# A nanobody against a bacterial acetyltransferase, one substitution at a time

The target was a GCN5-related N-acetyltransferase from Exiguobacterium, possibly one domain of it.

Target sequence: MEIRIIQAPEVISLRHEVLRPNQPIEMCTYPDDQREGTFHLGGIKDGHIVAVGTFIQRSHETYPELTYQLRGMATSPAVRGEGYGKALLEEARNRLKAQGADGWWCNARLVAVPFYERLGLTVASESFEIEGIGPHHIMVDRF

Starting nanobody, numbered straight along the chain: DVQLQASGGGSVQAGGSLRLSCVASQNINTILTMGWYRQVPGSQRERVALIYKDRANYAGSVEGRFTISRDNAKNSIYLQMNNLKPEDSAVYYCRAQKGRFYWGQGTQVTVSS

In silico complex, binder last:
């Protein structure tokens, strides 16, 4: 299973298809995609990008040592259950550890909490609402 | 590239104090985080203290005894280490995060009982 660094424009199509299918594709470009220290990972199957995730270099206000935020995590329905999401996050963990990072954080949708927990992330907040999206927890991966 | 110069290590008896200094080659307002990490032989480096904007974060083992601070005019951070214990003995490294991680040269802290 191949996971590699990809460029910012390469994440857009899958973000649109999976995360924001009913919005203009322009809404799938995040301002922070070009932020200093940000990197993007792609899962590759048969030469096609089938999973994406973006690690934005941004500290959490409560956990300032966690200087990467995962955003735009998306896996193609065509490979659902094949472990691309897990492999992407494990590659990210390995790359971040090798660089000397202390961990990362994300705003996890409630339904995704079990997925992140199986990967060793922990819940770091009470539930909170993101308007238009639903309940979330802050989840963290400390090294 | 950010260059870092750490100083202030030395030997003290348990209960003593030391102050570490780290000077950055760039304006520290352009650096996302700066902090102090320590390493004993055979172990991974561990975070001691980190500063982000006006917030500090400490390892539990040093909280209440160590204080990190910054001086923007001198492009420096400091680590005031009080009530030192033998388990605080390590090589201490300054780190800056600006896109990449940059490390200073280590400074040895040795605390004798």
């Amino acid at each position: 299973m191949e996971i590699r660094i990809i460029q910012a424009p390469e994440v857009i199509s899958l973000r649109h298809e999976v995360l924001r299918p009913n919005q203009p594709i322009e809404m799938c470009t995040y301002p922070d995609d070009q932020r200093e220290g940000t990197f993007h990972l792609g899962g590759i199957k048969d030469g096609h990008i089938v999973a994406v995730g973006t690690f934005i270099q941004r500290s959490h206000e409560t956990y300032p040592e966690l200087t990467y935020q995962l955003r735009g995590m998306a896996t193609s329905p065509a490979v659902r259950g094949e472990g691309y999401g897990k492999a992407l996050l494990e590659e990210a963990r390995n790359r971040l550890k090798a660089q000397g990072a202390d961990g990362w954080w994300c705003n996890a949708r409630l339904v995704a909490v079990p997925f992140y927990e199986r990967l060793g992330l922990t819940v770091a907040s009470e539930s909170f609402e993101i308007e238009g999206i639903g309940p979330h927890h802050i989840m963290v991966d400390r090294f | 590239d950010v260059q870092l110069q750490a100083s202030g290590g030395g030997s003290v008896q348990a209960g003593g104090s030391l102050r570490l200094s780290c000077v950055a080659s760039q304006n520290i307002n352009t650096i996302l985080t700066m902090g102090w990490y320590r390493q004993v032989p055979g172990s991974q480096r561990e975070r001691v203290a980190l500063i982000y904007k006006d917030r500090a974060n400490y390892a539990g083992s040093v909280e209440g005894r160590f204080t990190i601070s910054r001086d923007n005019a001198k492009n420096s951070i400091y680590l005031q280490m009080n009530n030192l214990k033998p388990e605080d003995s390590a090589v201490y490294y300054c780190r800056a995060q600006k896109g990449r991680f940059y490390w200073g040269q280590g400074t040895q802290v040795t605390v004798s009982s």

Structures and outcomes alike were computed: each effect is a structure prediction model's view of the interface, and no experiment has confirmed any of them.

## CDR3: positions 97 and 95

Trial 1 was Q97F. In the starting design, the reference at this point, the binder's Q97 lay in CDR3, packed against the target's Q57 and T67 and hydrogen-bonded to T67. With phenylalanine there, the modelled interaction got much weaker, and the reference stayed as it was. The model gave no placement of F97 firm enough to read contacts from. A likely reason is that phenylalanine cannot form the hydrogen bond that glutamine made to T67.

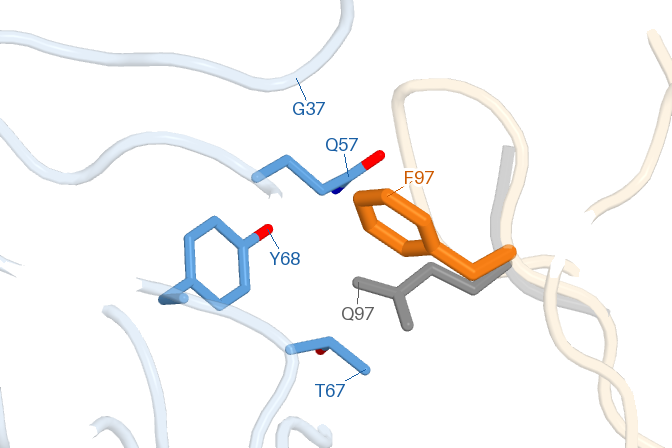
Q97F modelled on the earlier design's pose, with the old side chain in gray, the new one in orange and the target's G37, Q57, T67 and Y68 in blue. Dashes in these pictures mark polar contacts in a single prediction; the text follows the consensus of the predictions, so the two can differ.

Trial 2 was R95S, also in CDR3. The binder's R95 reached the target with its side chain, which hydrogen-bonded to the backbone of G100 and formed a salt bridge with D102. The serine version came out far behind in the prediction, so the reference was unchanged. Again there was no dependable pose. Serine is short and uncharged, so it could not have replaced the salt bridge, and that probably accounts for much of the loss.

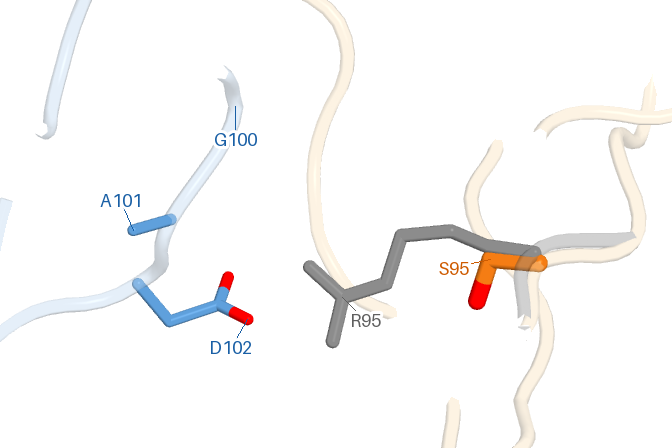
R95S modelled on the earlier design's pose, beside the target's G100, A101 and D102.

## CDR1 and its neighbours

Trial 3 was T33Q. In CDR1, the binder's T33 made only light contact with the target's S59, P64 and T67. Computed binding hardly moved, and the reference was kept. The new Q33 side chain did gain a hydrogen bond to the backbone of P64. Elsewhere, though, the binder's L50 no longer packed against P64, and its N57 lost a hydrogen bond to E65. The gain and the losses may simply have cancelled out.

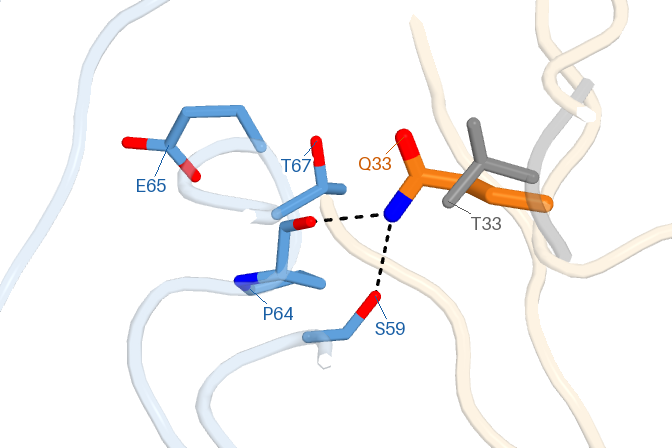
T33Q in the model, near the target's S59, P64, E65 and T67.

Trial 4 combined L32F + R55K + Q97F. The binder's L32, in CDR1, packed on the target's Q57 and T67. R55, in CDR2, packed on E61, formed a salt bridge with it and hydrogen-bonded to its backbone. Q97 was the residue from Trial 1, with its contacts to Q57 and T67.

This time the modelled interaction got much stronger, and the triple variant became the new reference. F32 packed on Q57, R58 and S59; K55 packed on T62 and P64; F97 packed on Q57, T67 and Y68. The unchanged T33 now hydrogen-bonded to S59 through both its backbone and its side chain, and its side chain also bonded to the backbone of P64. There were losses too: Y37, R47 and L50 each gave up a packing contact.

Q97F had done badly alone, so it cannot explain the gain by itself. L32F and R55K were not tried separately, which leaves the credit with the combination. One plausible contribution is the larger hydrophobic surface that two aromatic rings offered the target.

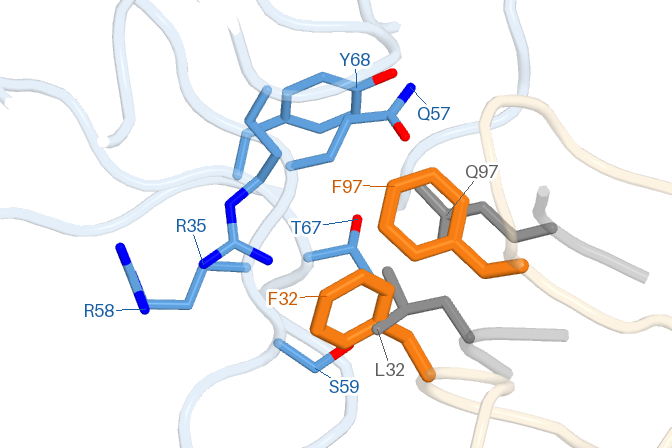
L32F and Q97F in the model, with the target's R35, Q57, R58, S59, T67 and Y68.

## The end of CDR3: position 101

Trial 5 combined F32Y + R95F + F101W. In the reference, F32 packed on the target's Q57, R58 and S59, and R95 still held D102 and the backbone of G100. F101, near the end of CDR3, packed on Q99, G100 and A101. Computed binding went down steeply, and the reference stood. No reliable contacts came out of the model. R95F removed the positive charge facing D102, a likely part of the problem, but the trial could not divide the blame among its three substitutions.

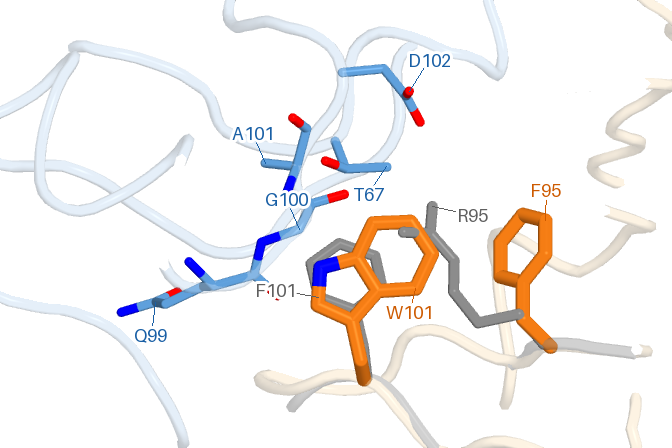
R95F and F101W modelled on the earlier design's pose, around the target's T67, Q99, G100, A101 and D102.

Trial 6 isolated position 101 with F101L, where the phenylalanine packed on Q99, G100 and A101. Leucine is also hydrophobic, but it has no ring. The variant fell a long way behind in the prediction, and the reference did not change. The binding pose was no longer certain. Greasiness alone was apparently not enough here; the flat aromatic ring may matter as well.

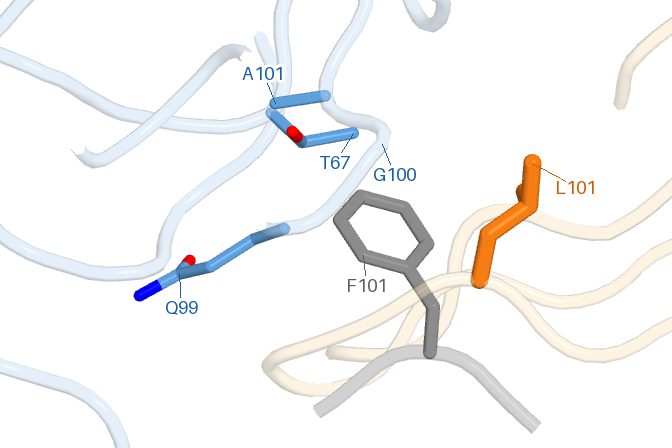
F101L in the model, with the target's T67, Q99, G100 and A101.

Trial 7 was F101Q, at the same spot with the same three contacts at stake. The modelled interaction became much weaker, leaving the reference in place, and the new side chain could not be placed with any assurance. Glutamine is polar and lacks a ring, so it was probably a poor substitute for phenylalanine's packing.

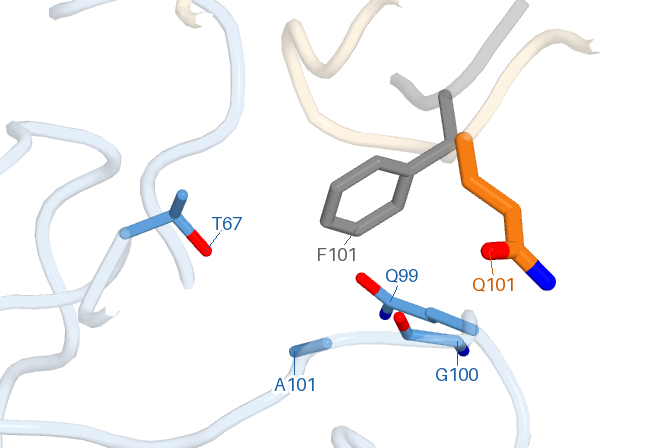
F101Q in the model, with the target's T67, Q99, G100 and A101.

## CDR2 and CDR3: positions 52 and 101

Trial 8 was Y52I. The binder's Y52, in CDR2, packed across the target's S59, H60, E61 and P64. Isoleucine sent computed binding sharply down, and the reference was retained. The model did not commit to a pose. Isoleucine is smaller and not aromatic, so it likely covered less of this four-residue patch.

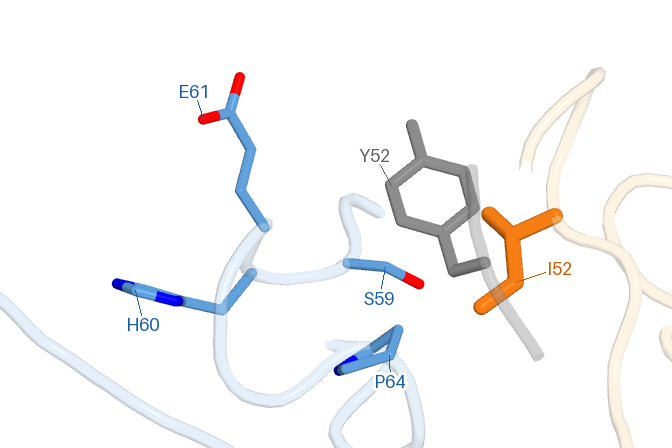
Y52I in the model, with the target's S59, H60, E61 and P64.

Trial 9 returned to position 101 with F101K, putting a positive charge where the ring had packed on Q99, G100 and A101. The target's acidic D102 is the next residue along, so an attraction was conceivable. In the prediction, however, the lysine variant came out well behind, and the reference held. No trustworthy contact with D102, or with anything else, emerged. A charged, flexible chain probably could not make up for the lost aromatic packing.

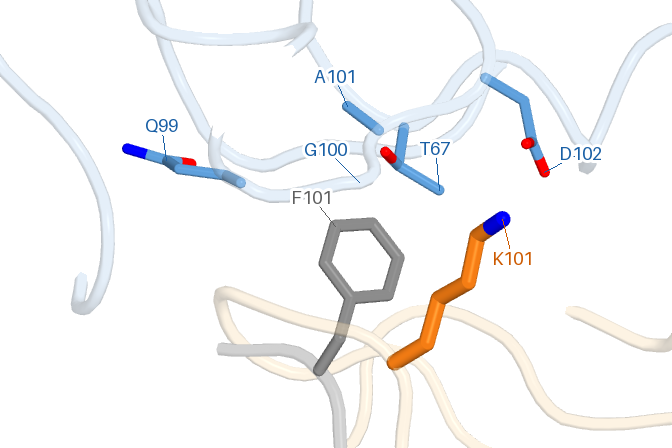
F101K in the model, with the target's T67, Q99, G100, A101 and D102.

Trial 10 combined Y52E + R95K + R100Q. Y52 covered S59, H60, E61 and P64; R95 bonded to the backbone of G100 and to D102; R100 only grazed Q57. The modelled interaction weakened greatly, so the reference carried on, again without a usable pose for the variant. Y52E placed a negative charge near the target's own E61, which may have been unfavourable. R95K kept the positive charge, but its effect cannot be separated from the others.

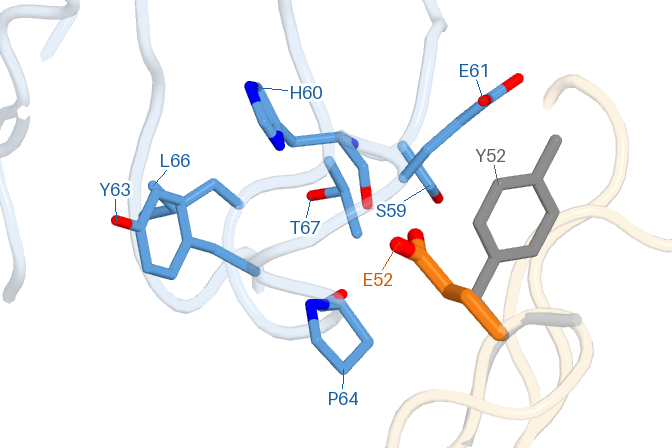
Y52E modelled on the earlier design's pose, with the target's S59, H60, E61, Y63, P64, L66 and T67.

## Across the three loops

Trial 11 combined F32S + T33F + L50H. F32 packed on Q57, R58 and S59. T33 held S59 and P64 through its hydrogen bonds and also packed on P64. L50, in CDR2, packed on E65. Computed binding dropped by a wide margin, and the reference remained. The interface could not be modelled with confidence. T33F removed the hydroxyl group behind the side-chain hydrogen bonds, and F32S removed a ring; either could have hurt, and the trial does not say which did.

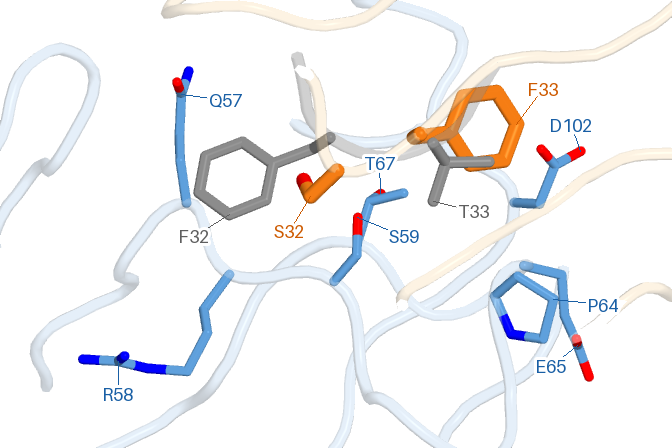
F32S and T33F modelled on the earlier design's pose, with the target's Q57, R58, S59, P64, E65, T67 and D102.

Trial 12 combined F32Y + A56F + F101S. F32 and F101 had the packing already described, while A56, in CDR2, made slight contact with P64. This variant, too, finished far behind in the prediction, and the reference was untouched. No contacts could be read with confidence. Serine at 101 is small and polar, so losing the ring there is a reasonable suspect, though not an isolated one.

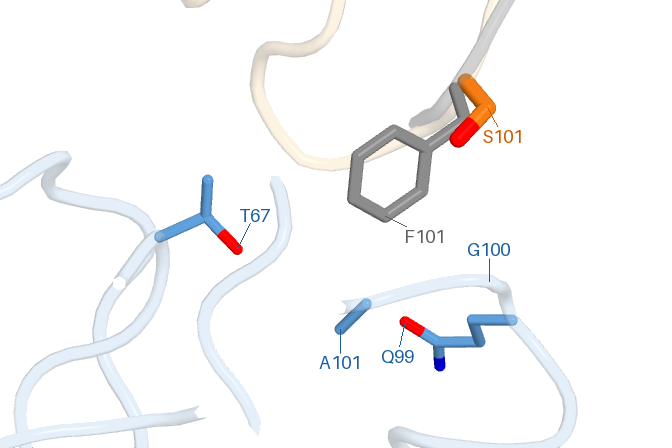
F101S modelled on the earlier design's pose, with the target's T67, Q99, G100 and A101.

Trial 13 tested F101W by itself. Tryptophan kept the aromatic character and added bulk at the site that packed on Q99, G100 and A101. Even so, the modelled interaction got far weaker, and the reference stayed. Here the new contacts were visible: W101 packed on E65, T67 and D102 instead. L50 gained packing on P64, but F32 lost R58 and S59, and T33 lost its backbone hydrogen bond to S59. The larger ring system probably did not fit where phenylalanine had sat.

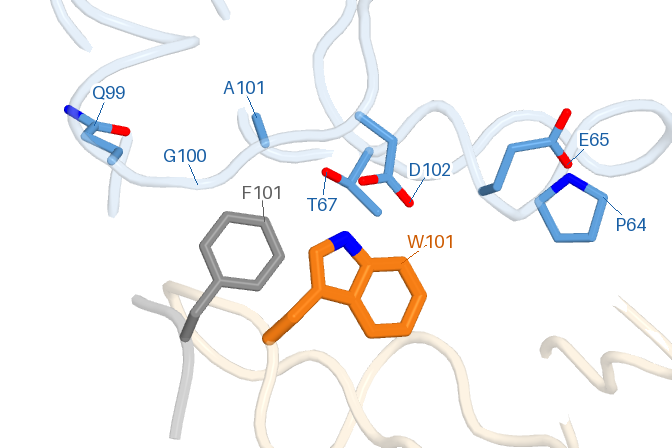
F101W in the model, with the target's P64, E65, T67, Q99, G100, A101 and D102.

Trial 14 combined T33S + Y52L + F101Y. T33 made the hydrogen bonds to S59 and P64, Y52 packed on S59, H60, E61 and P64, and F101 packed on Q99, G100 and A101. Computed binding went down heavily, and the reference was kept. The variant had no settled pose. Two of these changes were chemically modest, since serine keeps threonine's hydroxyl and tyrosine keeps the ring. Y52L gave up an aromatic side chain and may have cost more, but that is only a guess.

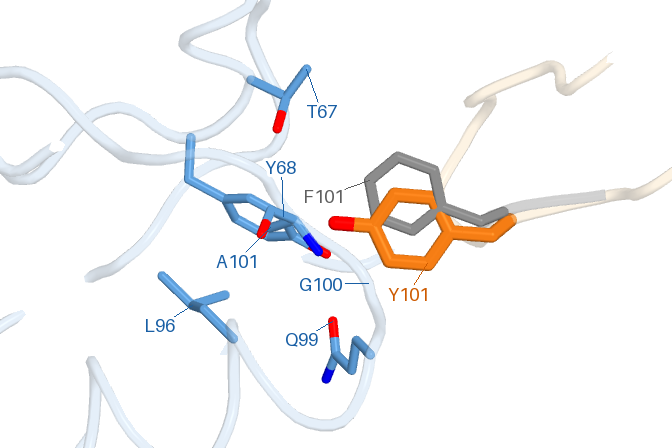
F101Y modelled on the earlier design's pose, with the target's T67, Y68, L96, Q99, G100 and A101.

## CDR2 and the middle of CDR3

Trial 15 was K55Y. The binder's K55, in CDR2, packed on the target's T62 and P64. Tyrosine left the variant far behind in the prediction, so the reference survived. The model offered no firm pose. The bulky, rigid ring may have been harder to fit than lysine's slim, flexible chain.

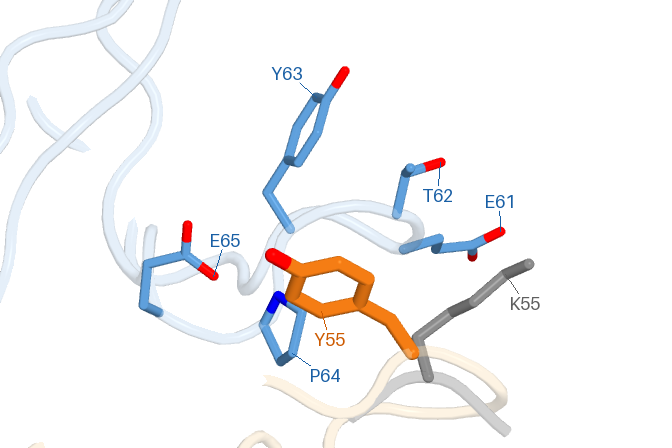
K55Y modelled on the earlier design's pose, with the target's E61, T62, Y63, P64 and E65.

Trial 16 combined T33N + R95Y + F97G. T33 bonded to S59 and P64, R95 to G100 and D102, and F97 packed on Q57, T67 and Y68. The predicted interaction collapsed to a much weaker one, and the reference did not move. Nothing definite could be read from the pose. R95Y removed a charge and F97G an entire side chain, so several contacts were probably lost together.

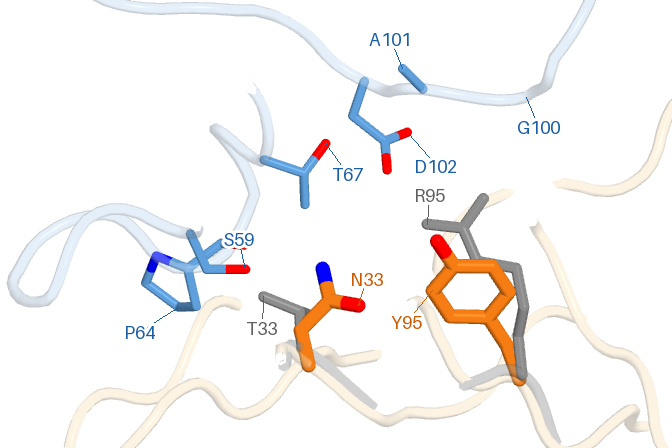
T33N and R95Y modelled on the earlier design's pose, with the target's S59, P64, T67, G100, A101 and D102.

Trial 17 was F97L, at the residue that packed on Q57, T67 and Y68. Leucine put the variant far ahead in the prediction, and it became the new reference. L97 still packed on Q57 and T67, but no longer on Y68, and Y52 lost its packing on H60. The contact list had shrunk, so it does not explain the gain. Perhaps a smaller hydrophobic side chain simply fitted better in this setting.

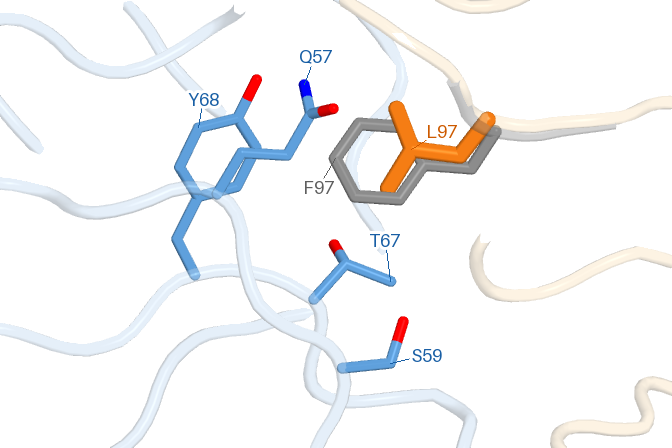
F97L in the model, with the target's Q57, S59, T67 and Y68.

## The final design

The best design overall was the one from Trial 17. It differs from the start by L32F + R55K + Q97L, and its predicted binding was far stronger.

Final sequence: DVQLQASGGGSVQAGGSLRLSCVASQNINTIFTMGWYRQVPGSQRERVALIYKDKANYAGSVEGRFTISRDNAKNSIYLQMNNLKPEDSAVYYCRALKGRFYWGQGTQVTVSS

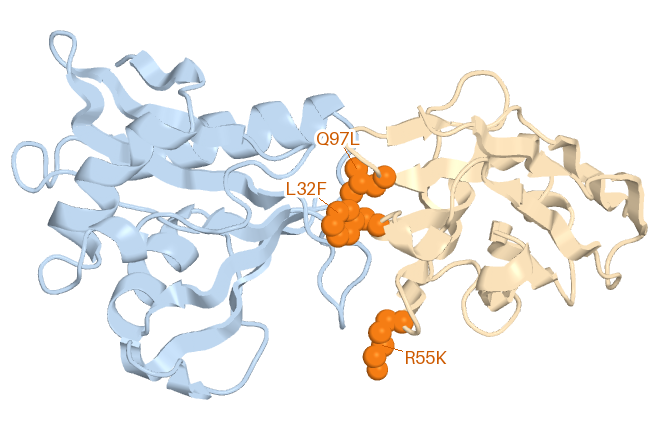
The whole final complex, with the target in pale blue, the binder in pale orange and the side chains that differ from the start as orange spheres.

## What this target wants from a binder

The predictions favor phenylalanine at 101, packed on the target's Q99, G100 and A101. Leucine, glutamine, lysine and tryptophan each failed there alone; tyrosine and serine failed only in company, so their verdict is less certain.

At 95, they favor arginine, which pairs with the acidic D102 and bonds to the backbone of G100. Serine alone was costly. Lysine, phenylalanine and tyrosine appeared only in losing combinations.

Position 97 wants a medium-sized hydrophobic residue against Q57 and T67, with leucine the best seen. Its neighbours matter: phenylalanine did poorly in the starting design, yet belonged to the winning trio.

In CDR2, tyrosine at 52 suits the patch around S59, E61 and P64, and isoleucine is best avoided. Lysine at 55 packs on T62 and P64, where tyrosine did badly. In the final model, the binder's K53 also forms a salt bridge with E61.

In CDR1, phenylalanine at 32 and threonine at 33 look favorable, with more doubt. L32F was never tested alone, and T33Q made little difference in the starting design, before threonine had gained its hydrogen bonds.

Overall, the predictions favor keeping the aromatic residues at 101 and 52 and the positive charge at 95, and testing substitutions singly wherever a combination has left the cause unclear.